# Mutations in a minibinder against a putative phage tail assembly chaperone

A phenylalanine in a loop, flanked by helices, marked the binding site on this putative phage tail assembly chaperone from *Escherichia coli*. The starting design, a 90-residue minibinder, faced the site mainly with its first two helices.

Target sequence: MTFIPTVKAYNDLQNDFMPDNKIAPLKNYLRRIVIKEHRDLLNQLLEKPGMPASLATAVNNEFVPEVEITVKK

Starting design: SKEEAEKLAEDVAIINFLIQDLSRSIKAIRNGNVSEEVIRRLVKFYEMLAKDPSSYPPAIPKNSKEWKELMRVLAEARKVYEKIKKEQNQ

Computed backbone of the complex, before any changes:
């Protein structure tokens, strides 16, 4: 499954994620960044409890270190 | 029950997400990558924790490794926030 994260999508997640609204922002983030060919597969996976947070964690671990390096420069 | 096990698995995944996200923010500040956006996010998390720290990681046992790690990361974030506020009040 392929994701193309953006700084805008990451910032939208950070601004929407709340103590009482955690799962919907994670799902929305993943839907924004998944390639269109994989949207139906993603929607099936997101029905599994813990999948939205687990996928977002894996994507952000790969994406966010690159953003930190760029900002430091 | 199945519903309870699914809720716990979801809450654990959310807490692990928070631990990683806060840890990145702390590392960015310590490496000199301090932006207004990073500071604002830390203040927001500190304010939410101060209001109701026991409700923020819902349904996870307070004696779990995940809860203890989250509390450790939040304590570090609070120290960073207080340092930033002290420097701004100079």
């Amino acid at each position: 499954m392929t994701f193309i994260p953006t700084v805008k999508a990451y910032n939208d997640l950070q601004n929407d994620f709340m103590p009482d609204n955690k799962i919907a922002p994670l799902k929305n983030y993943l839907r924004r960044i998944v390639i269109k060919e994989h949207r139906d597969l993603l929607n099936q996976l997101l029905e599994k409890p813990g999948m939205p947070a687990s996928l977002a964690t894996a994507v952000n671990n790969e994406f966010v270190p690159e953003v930190e390096i760029t900002v430091k420069k | 029950s199945k519903e309870e096990a699914e809720k716990l698995a979801e809450d654990v995944a959310i807490i692990n997400f928070l631990i990683q996200d806060l840890s990145r923010s702390i590392k960015a500040i310590r490496n000199g990558n301090v932006s207004e956006e990073v500071i604002r996010r830390l203040v927001k998390f500190y304010e939410m924790l101060a209001k109701d720290p026991s409700s923020y990681p819902p349904a996870i046992p307070k004696n779990s490794k995940e809860w203890k790690e989250l509390m450790r990361v939040l304590a570090e974030a609070r120290k960073v926030y207080e340092k930033i506020k002290k420097e701004q009040n100079q």

All structures and binding outcomes described here came from computation rather than experiment. Each mutant was made from the best design so far and compared with it, and mutations always refer to the binder.

## A13L+F17W

A13L+F17W gave a far worse predicted binder and was discarded. In helix 1, binder A13 had rested against target G50, and binder F17 among target L13, F17, L26, A56 and T57. The mutant could not be docked reliably, so its contacts were unknown. Both side chains grew, which may have crowded the interface.

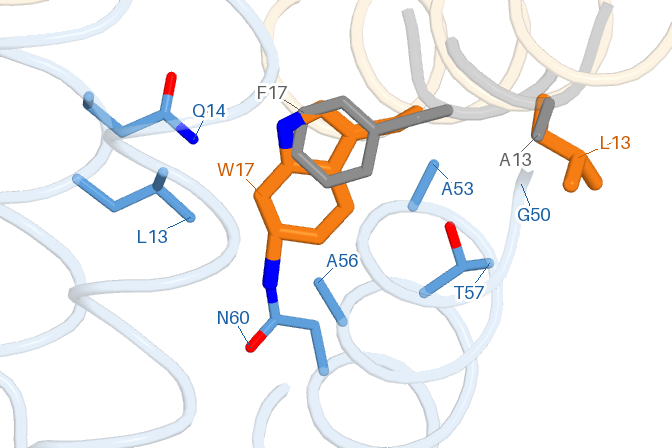
A13L+F17W near target L13, G50, A56 and T57, with old side chains gray, new ones orange and target residues blue. Dashes in these pictures mark polar contacts in a single prediction; the text counts only contacts that most of the models share.

## E37M

With E37M, predicted affinity was raised, and this mutant became the best design so far. The helix 2 glutamate had only grazed target N11, whereas methionine lay against both N11 and V67. A flexible, nonpolar side chain probably suited the valine better than a carboxylate did.

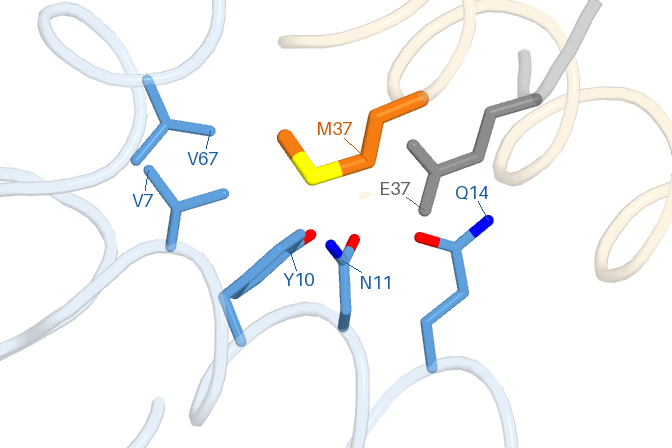
E37M with target Y10, N11, Q14 and V67.

## V38L+R40A

The outcome of V38L+R40A was a predicted loss of binding, and neither mutation was kept. In helix 2, binder V38 had leaned on target E68 and binder R40 had brushed target Q14. Neither replacement held a stable contact, and binder M48 lost touch with target M18. The cost could not be assigned to either mutation alone.

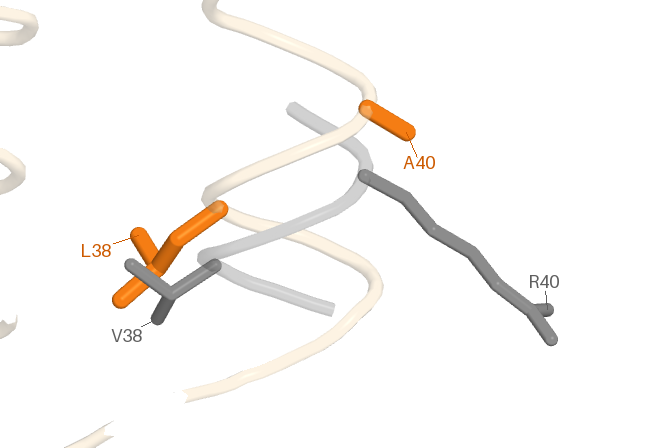
V38L+R40A, with the old binder laid onto the new pose and no target residue close enough to draw.

## V12I

Predicted binding after V12I was about the same, so valine stayed. Neither side chain at this helix 1 position engaged the target consistently, which probably left the extra carbon with nothing to contribute.

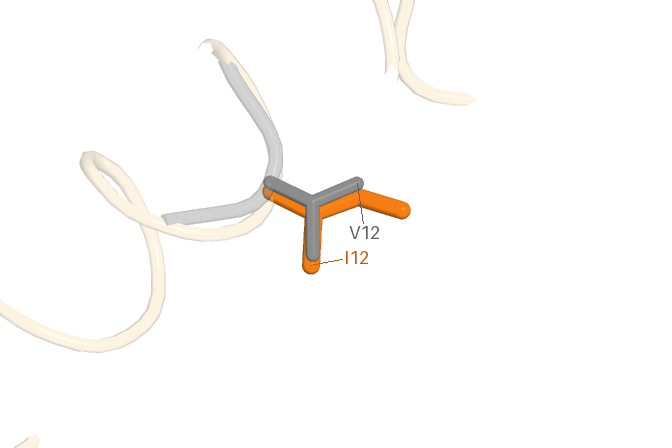
V12I, with no target residue near enough to show.

## F45L

F45L made little difference to modelled binding and was not adopted. Leucine met target F17 from helix 2 as phenylalanine had, suggesting that this contact did not require an aromatic ring. Elsewhere, binder R24 settled against target N61, while binder F17 and M37 lost target L13 and N11, respectively.

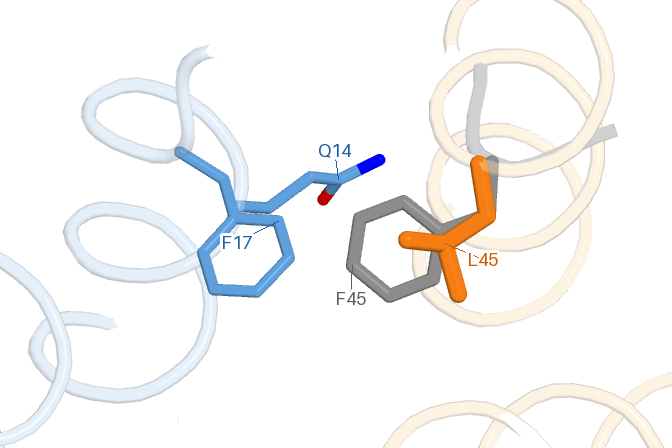
F45L beside target Q14 and F17.

## A13S+F17W

For A13S+F17W, computed affinity was greatly lowered, and the pair was dropped. Serine preserved the contact with target G50, and tryptophan still reached target F17, L26, A56 and T57, though no longer L13. Bulk at binder position 13 was an unlikely explanation here, which pointed toward the tryptophan.

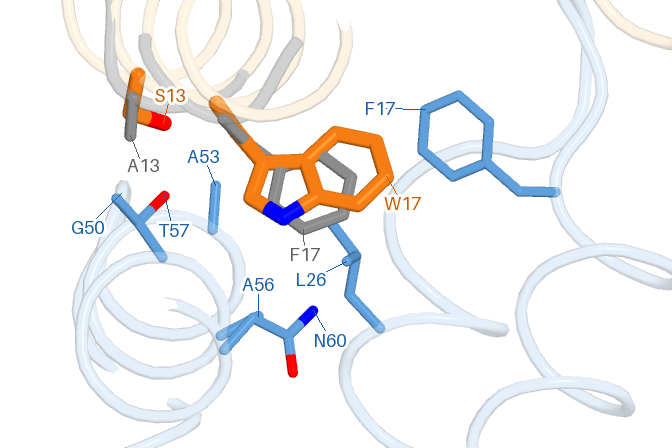
A13S+F17W among target F17, L26, G50, A56 and T57.

## F17W

F17W alone resulted in a large predicted loss of binding and was rejected. It was therefore sufficient to account for the earlier losses with A13L and A13S, whose own effects remained unknown. Tryptophan touched the same target residues as phenylalanine, and binder R24 added target E68, so the contacts did not explain the result. The larger indole may have fitted this mostly hydrophobic pocket poorly.

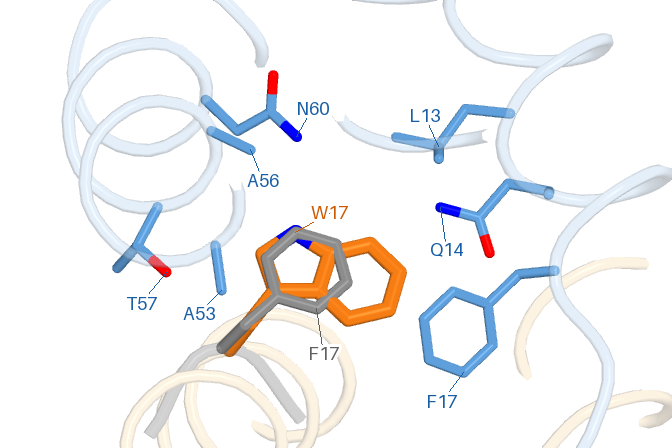
F17W with target L13, F17, A56 and T57.

## F17W+S35D

Binding after F17W+S35D was predicted to be far weaker, and both mutations were set aside. Binder loop residue S35 had skimmed target E68 and V71, whereas aspartate lay against target T70. Tryptophan retained the pocket contacts. Binder Q20 and R24 gained hydrogen bonds and binder E10 and M37 lost some packing, but the tryptophan remained the likeliest cause.

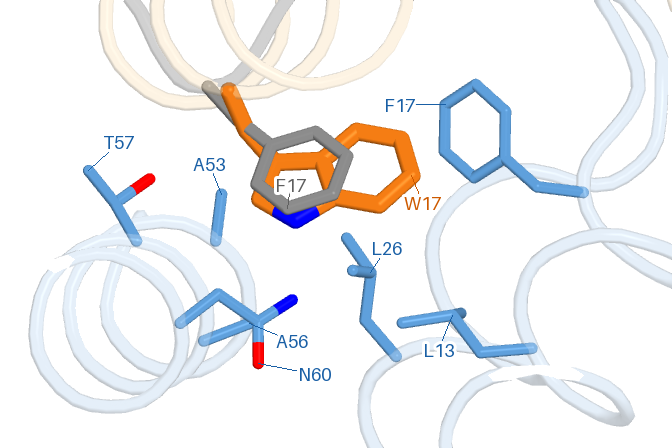
F17W, from the double mutant, among target L13, F17, L26, A56 and T57.

## D21Q+K44H

D21Q+K44H produced a better predicted binder, which became the best design so far. Glutamine in helix 1 kept the aspartate's hydrogen bond to target Y10 without carrying a charge. In helix 2, lysine had bonded to the backbone of target Q14 and N15, while histidine bonded to that of Q14 and F17.

Binder Q20 also gained hydrogen bonds to target N61 and the T57 backbone, and binder A13 reached target A53, although binder F17 lost target T57 and binder M37 lost target N11. The pair may have seated helix 1 more favorably, but neither mutation could be credited separately.

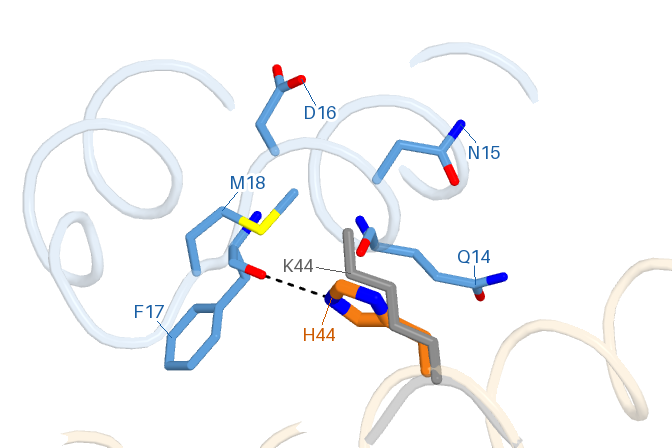
K44H alongside target Q14, N15 and F17.

## R24F+V34R

With R24F+V34R, expected affinity was greatly raised, making this the new best design so far. In helix 1, arginine had formed a salt bridge with target E66 and hydrogen bonds to the backbone of target N60 and F63. Phenylalanine instead lay across target N60, V64 and P65, a largely nonpolar surface suited to a flat ring.

Binder loop position 34 had no lasting target contact before or after. Binder M37 and V38 now met target E68, which also formed a salt bridge with binder R41, while a few other contacts lapsed. The ring was the more plausible source of the gain, though it was not tested alone.

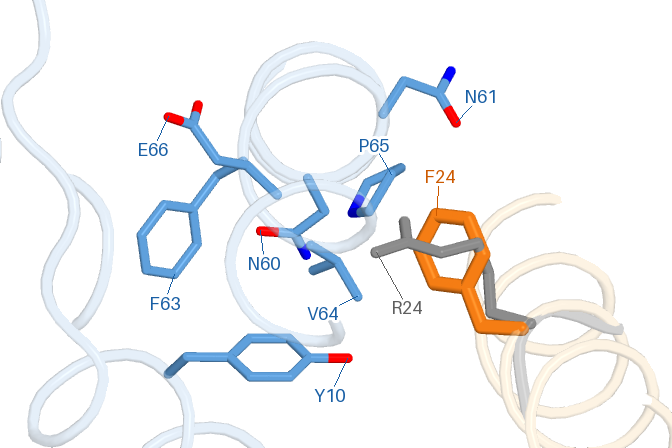
R24F with target N60, F63, V64, P65 and E66.

## S54A

The predicted outcome of S54A was no real change in binding, and serine was retained. This binder loop residue hydrogen-bonded to target K22 through its backbone, which alanine did equally, so the hydroxyl appeared dispensable.

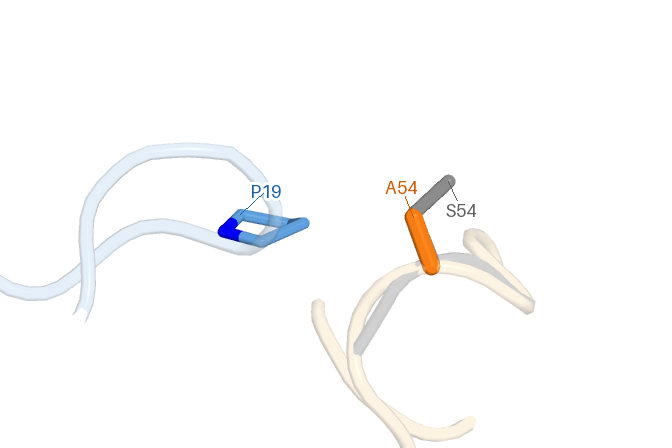
S54A near target P19.

## E10L+Q21W

Modelled binding after E10L+Q21W was much weaker, and the mutant was discarded. In helix 1, binder E10 had rested against target I23 and P49, which leucine only grazed. Tryptophan still hydrogen-bonded to target Y10 and spread over target Y10, L13, Q14 and F17. However, the bonds from binder Q20 to target N61 and from binder H44 to the target Q14 backbone disappeared. The bulky ring may have disturbed its neighbors, although E10L could also have contributed.

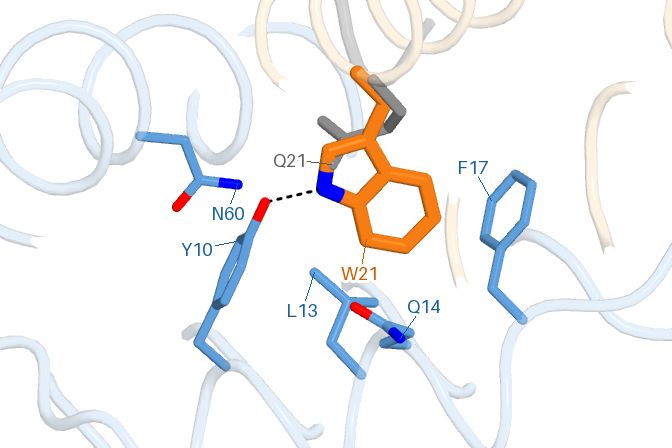
Q21W among target Y10, L13, Q14 and F17.

## G32A+R34K

G32A+R34K yielded a worse predicted binder and was not kept. Neither binder loop position held the target steadily before or after, so direct contacts offered no explanation. Binder M37 lost target Y10, while binder R40 gained a hydrogen bond to target N15. Replacing glycine may have strained the loop leading into helix 2.

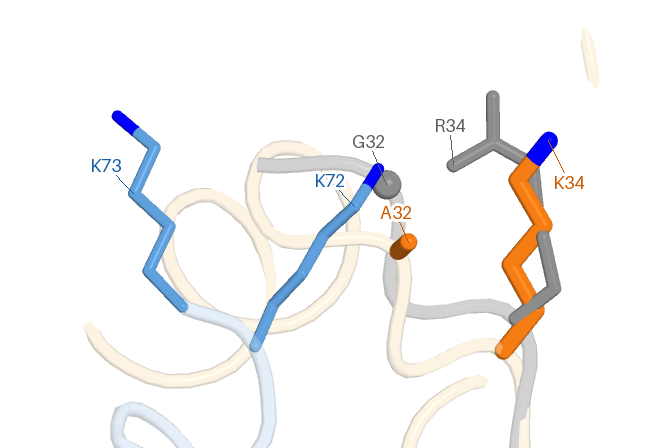
G32A+R34K near target K72 and K73.

## F24M+N33S

For F24M+N33S, predicted affinity was lowered, and the pair was rejected. Methionine kept target N60 but lost V64 and P65, consistent with a ring covering that surface better than a slender chain. In the binder loop, serine gave up the asparagine's faint contacts with target E68 and T70. Binder M37 and V38 also parted from target E68, and either mutation could have been responsible.

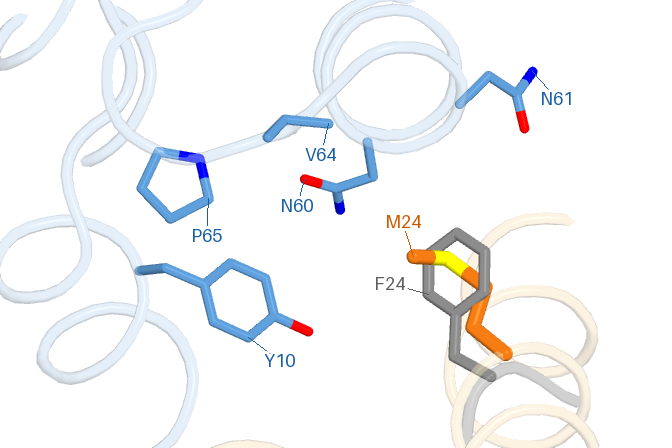
F24M with target N60, V64 and P65.

## F17I

F17I led to a large predicted loss of binding and was dropped. Phenylalanine had nestled against target L13, F17 and L26, but the isoleucine mutant had no reliable modelled placement. Because a smaller, branched side chain and the larger tryptophan both fared badly, the pocket seemed to select for shape as well as hydrophobicity.

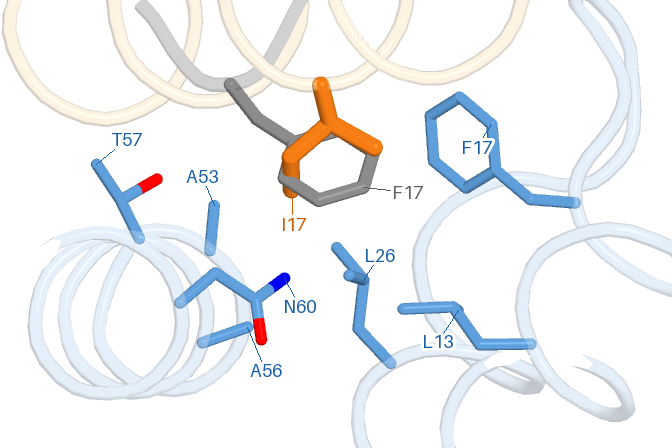
F17I near target L13, F17 and L26.

## M37E+H44K

Computed binding after M37E+H44K was weaker, and neither reversion was adopted. Methionine had touched target Y10, V67 and E68, whereas glutamate met only target N11. Lysine maintained the histidine's bonds to the backbone of target Q14 and F17 and added N15, making binder position 37 the likelier cause.

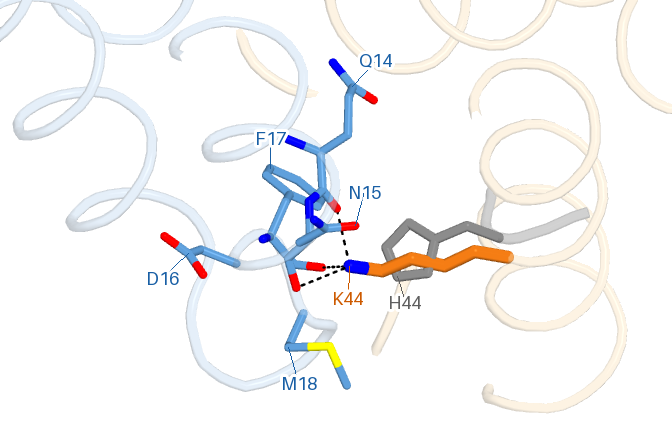
H44K beside target Q14, N15 and F17.

## M37E

M37E alone also gave a worse predicted binder, so methionine stayed. Glutamate again exchanged target Y10, V67 and E68 for N11, and binder R41 lost its hydrogen bond to target Y10. New contacts from binder Q21 and K27 did not compensate. Lost nonpolar packing, perhaps with repulsion from target E68, was the probable reason, and H44K was not needed to explain the preceding loss.

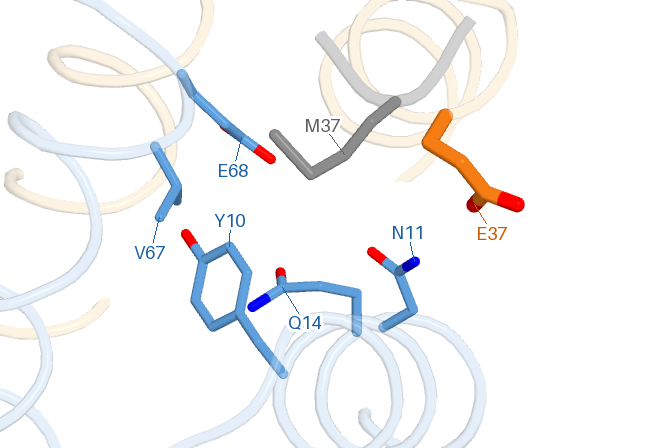
M37E with target Y10, N11, V67 and E68.

## What the target favored

The best design overall carried D21Q+R24F+V34R+M37E's reverse, E37M, together with K44H. It had a confidently modelled interface and was predicted to bind far better than the starting design.

Final design: SKEEAEKLAEDVAIINFLIQQLSFSIKAIRNGNRSEMVIRRLVHFYEMLAKDPSSYPPAIPKNSKEWKELMRVLAEARKVYEKIKKEQNQ

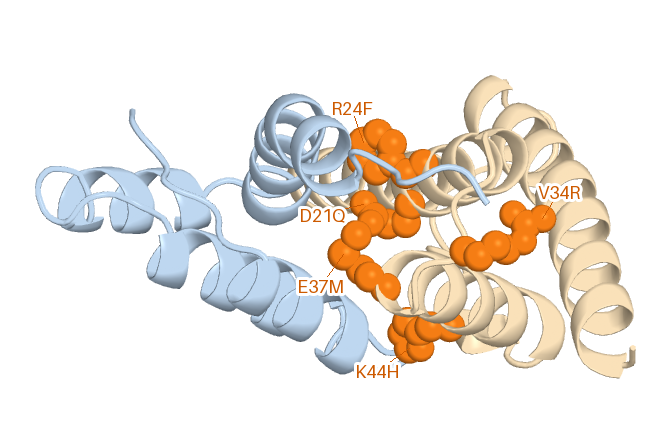
The final complex, with the target pale blue, the binder pale orange and side chains differing from the start as orange spheres.

The predictions favored three hydrophobic anchors on the binder: phenylalanine at position 17 against target L13, F17 and L26; methionine at 37 against target Y10, V67 and E68; and, on evidence from paired mutations, phenylalanine at 24 over target V64 and P65. Binder position 45 accepted either phenylalanine or leucine against target F17.

Around these anchors, the favored design used polar side chains. Binder Q20 bonded to target N61 and the T57 backbone, binder Q21 to target Y10, and binder R41 to target Y10 and E68. Binder H44 held the backbone around target F17, as lysine also could.

The predictions argued most clearly against tryptophan or isoleucine at binder position 17 and glutamate at 37. Less certainly, they disfavored tryptophan at 21, methionine at 24 and the paired changes tried at 32 and 34 and at 38 and 40. Added contacts alone did not ensure stronger predicted binding, and the fit of each side chain to its patch of target appeared to matter more.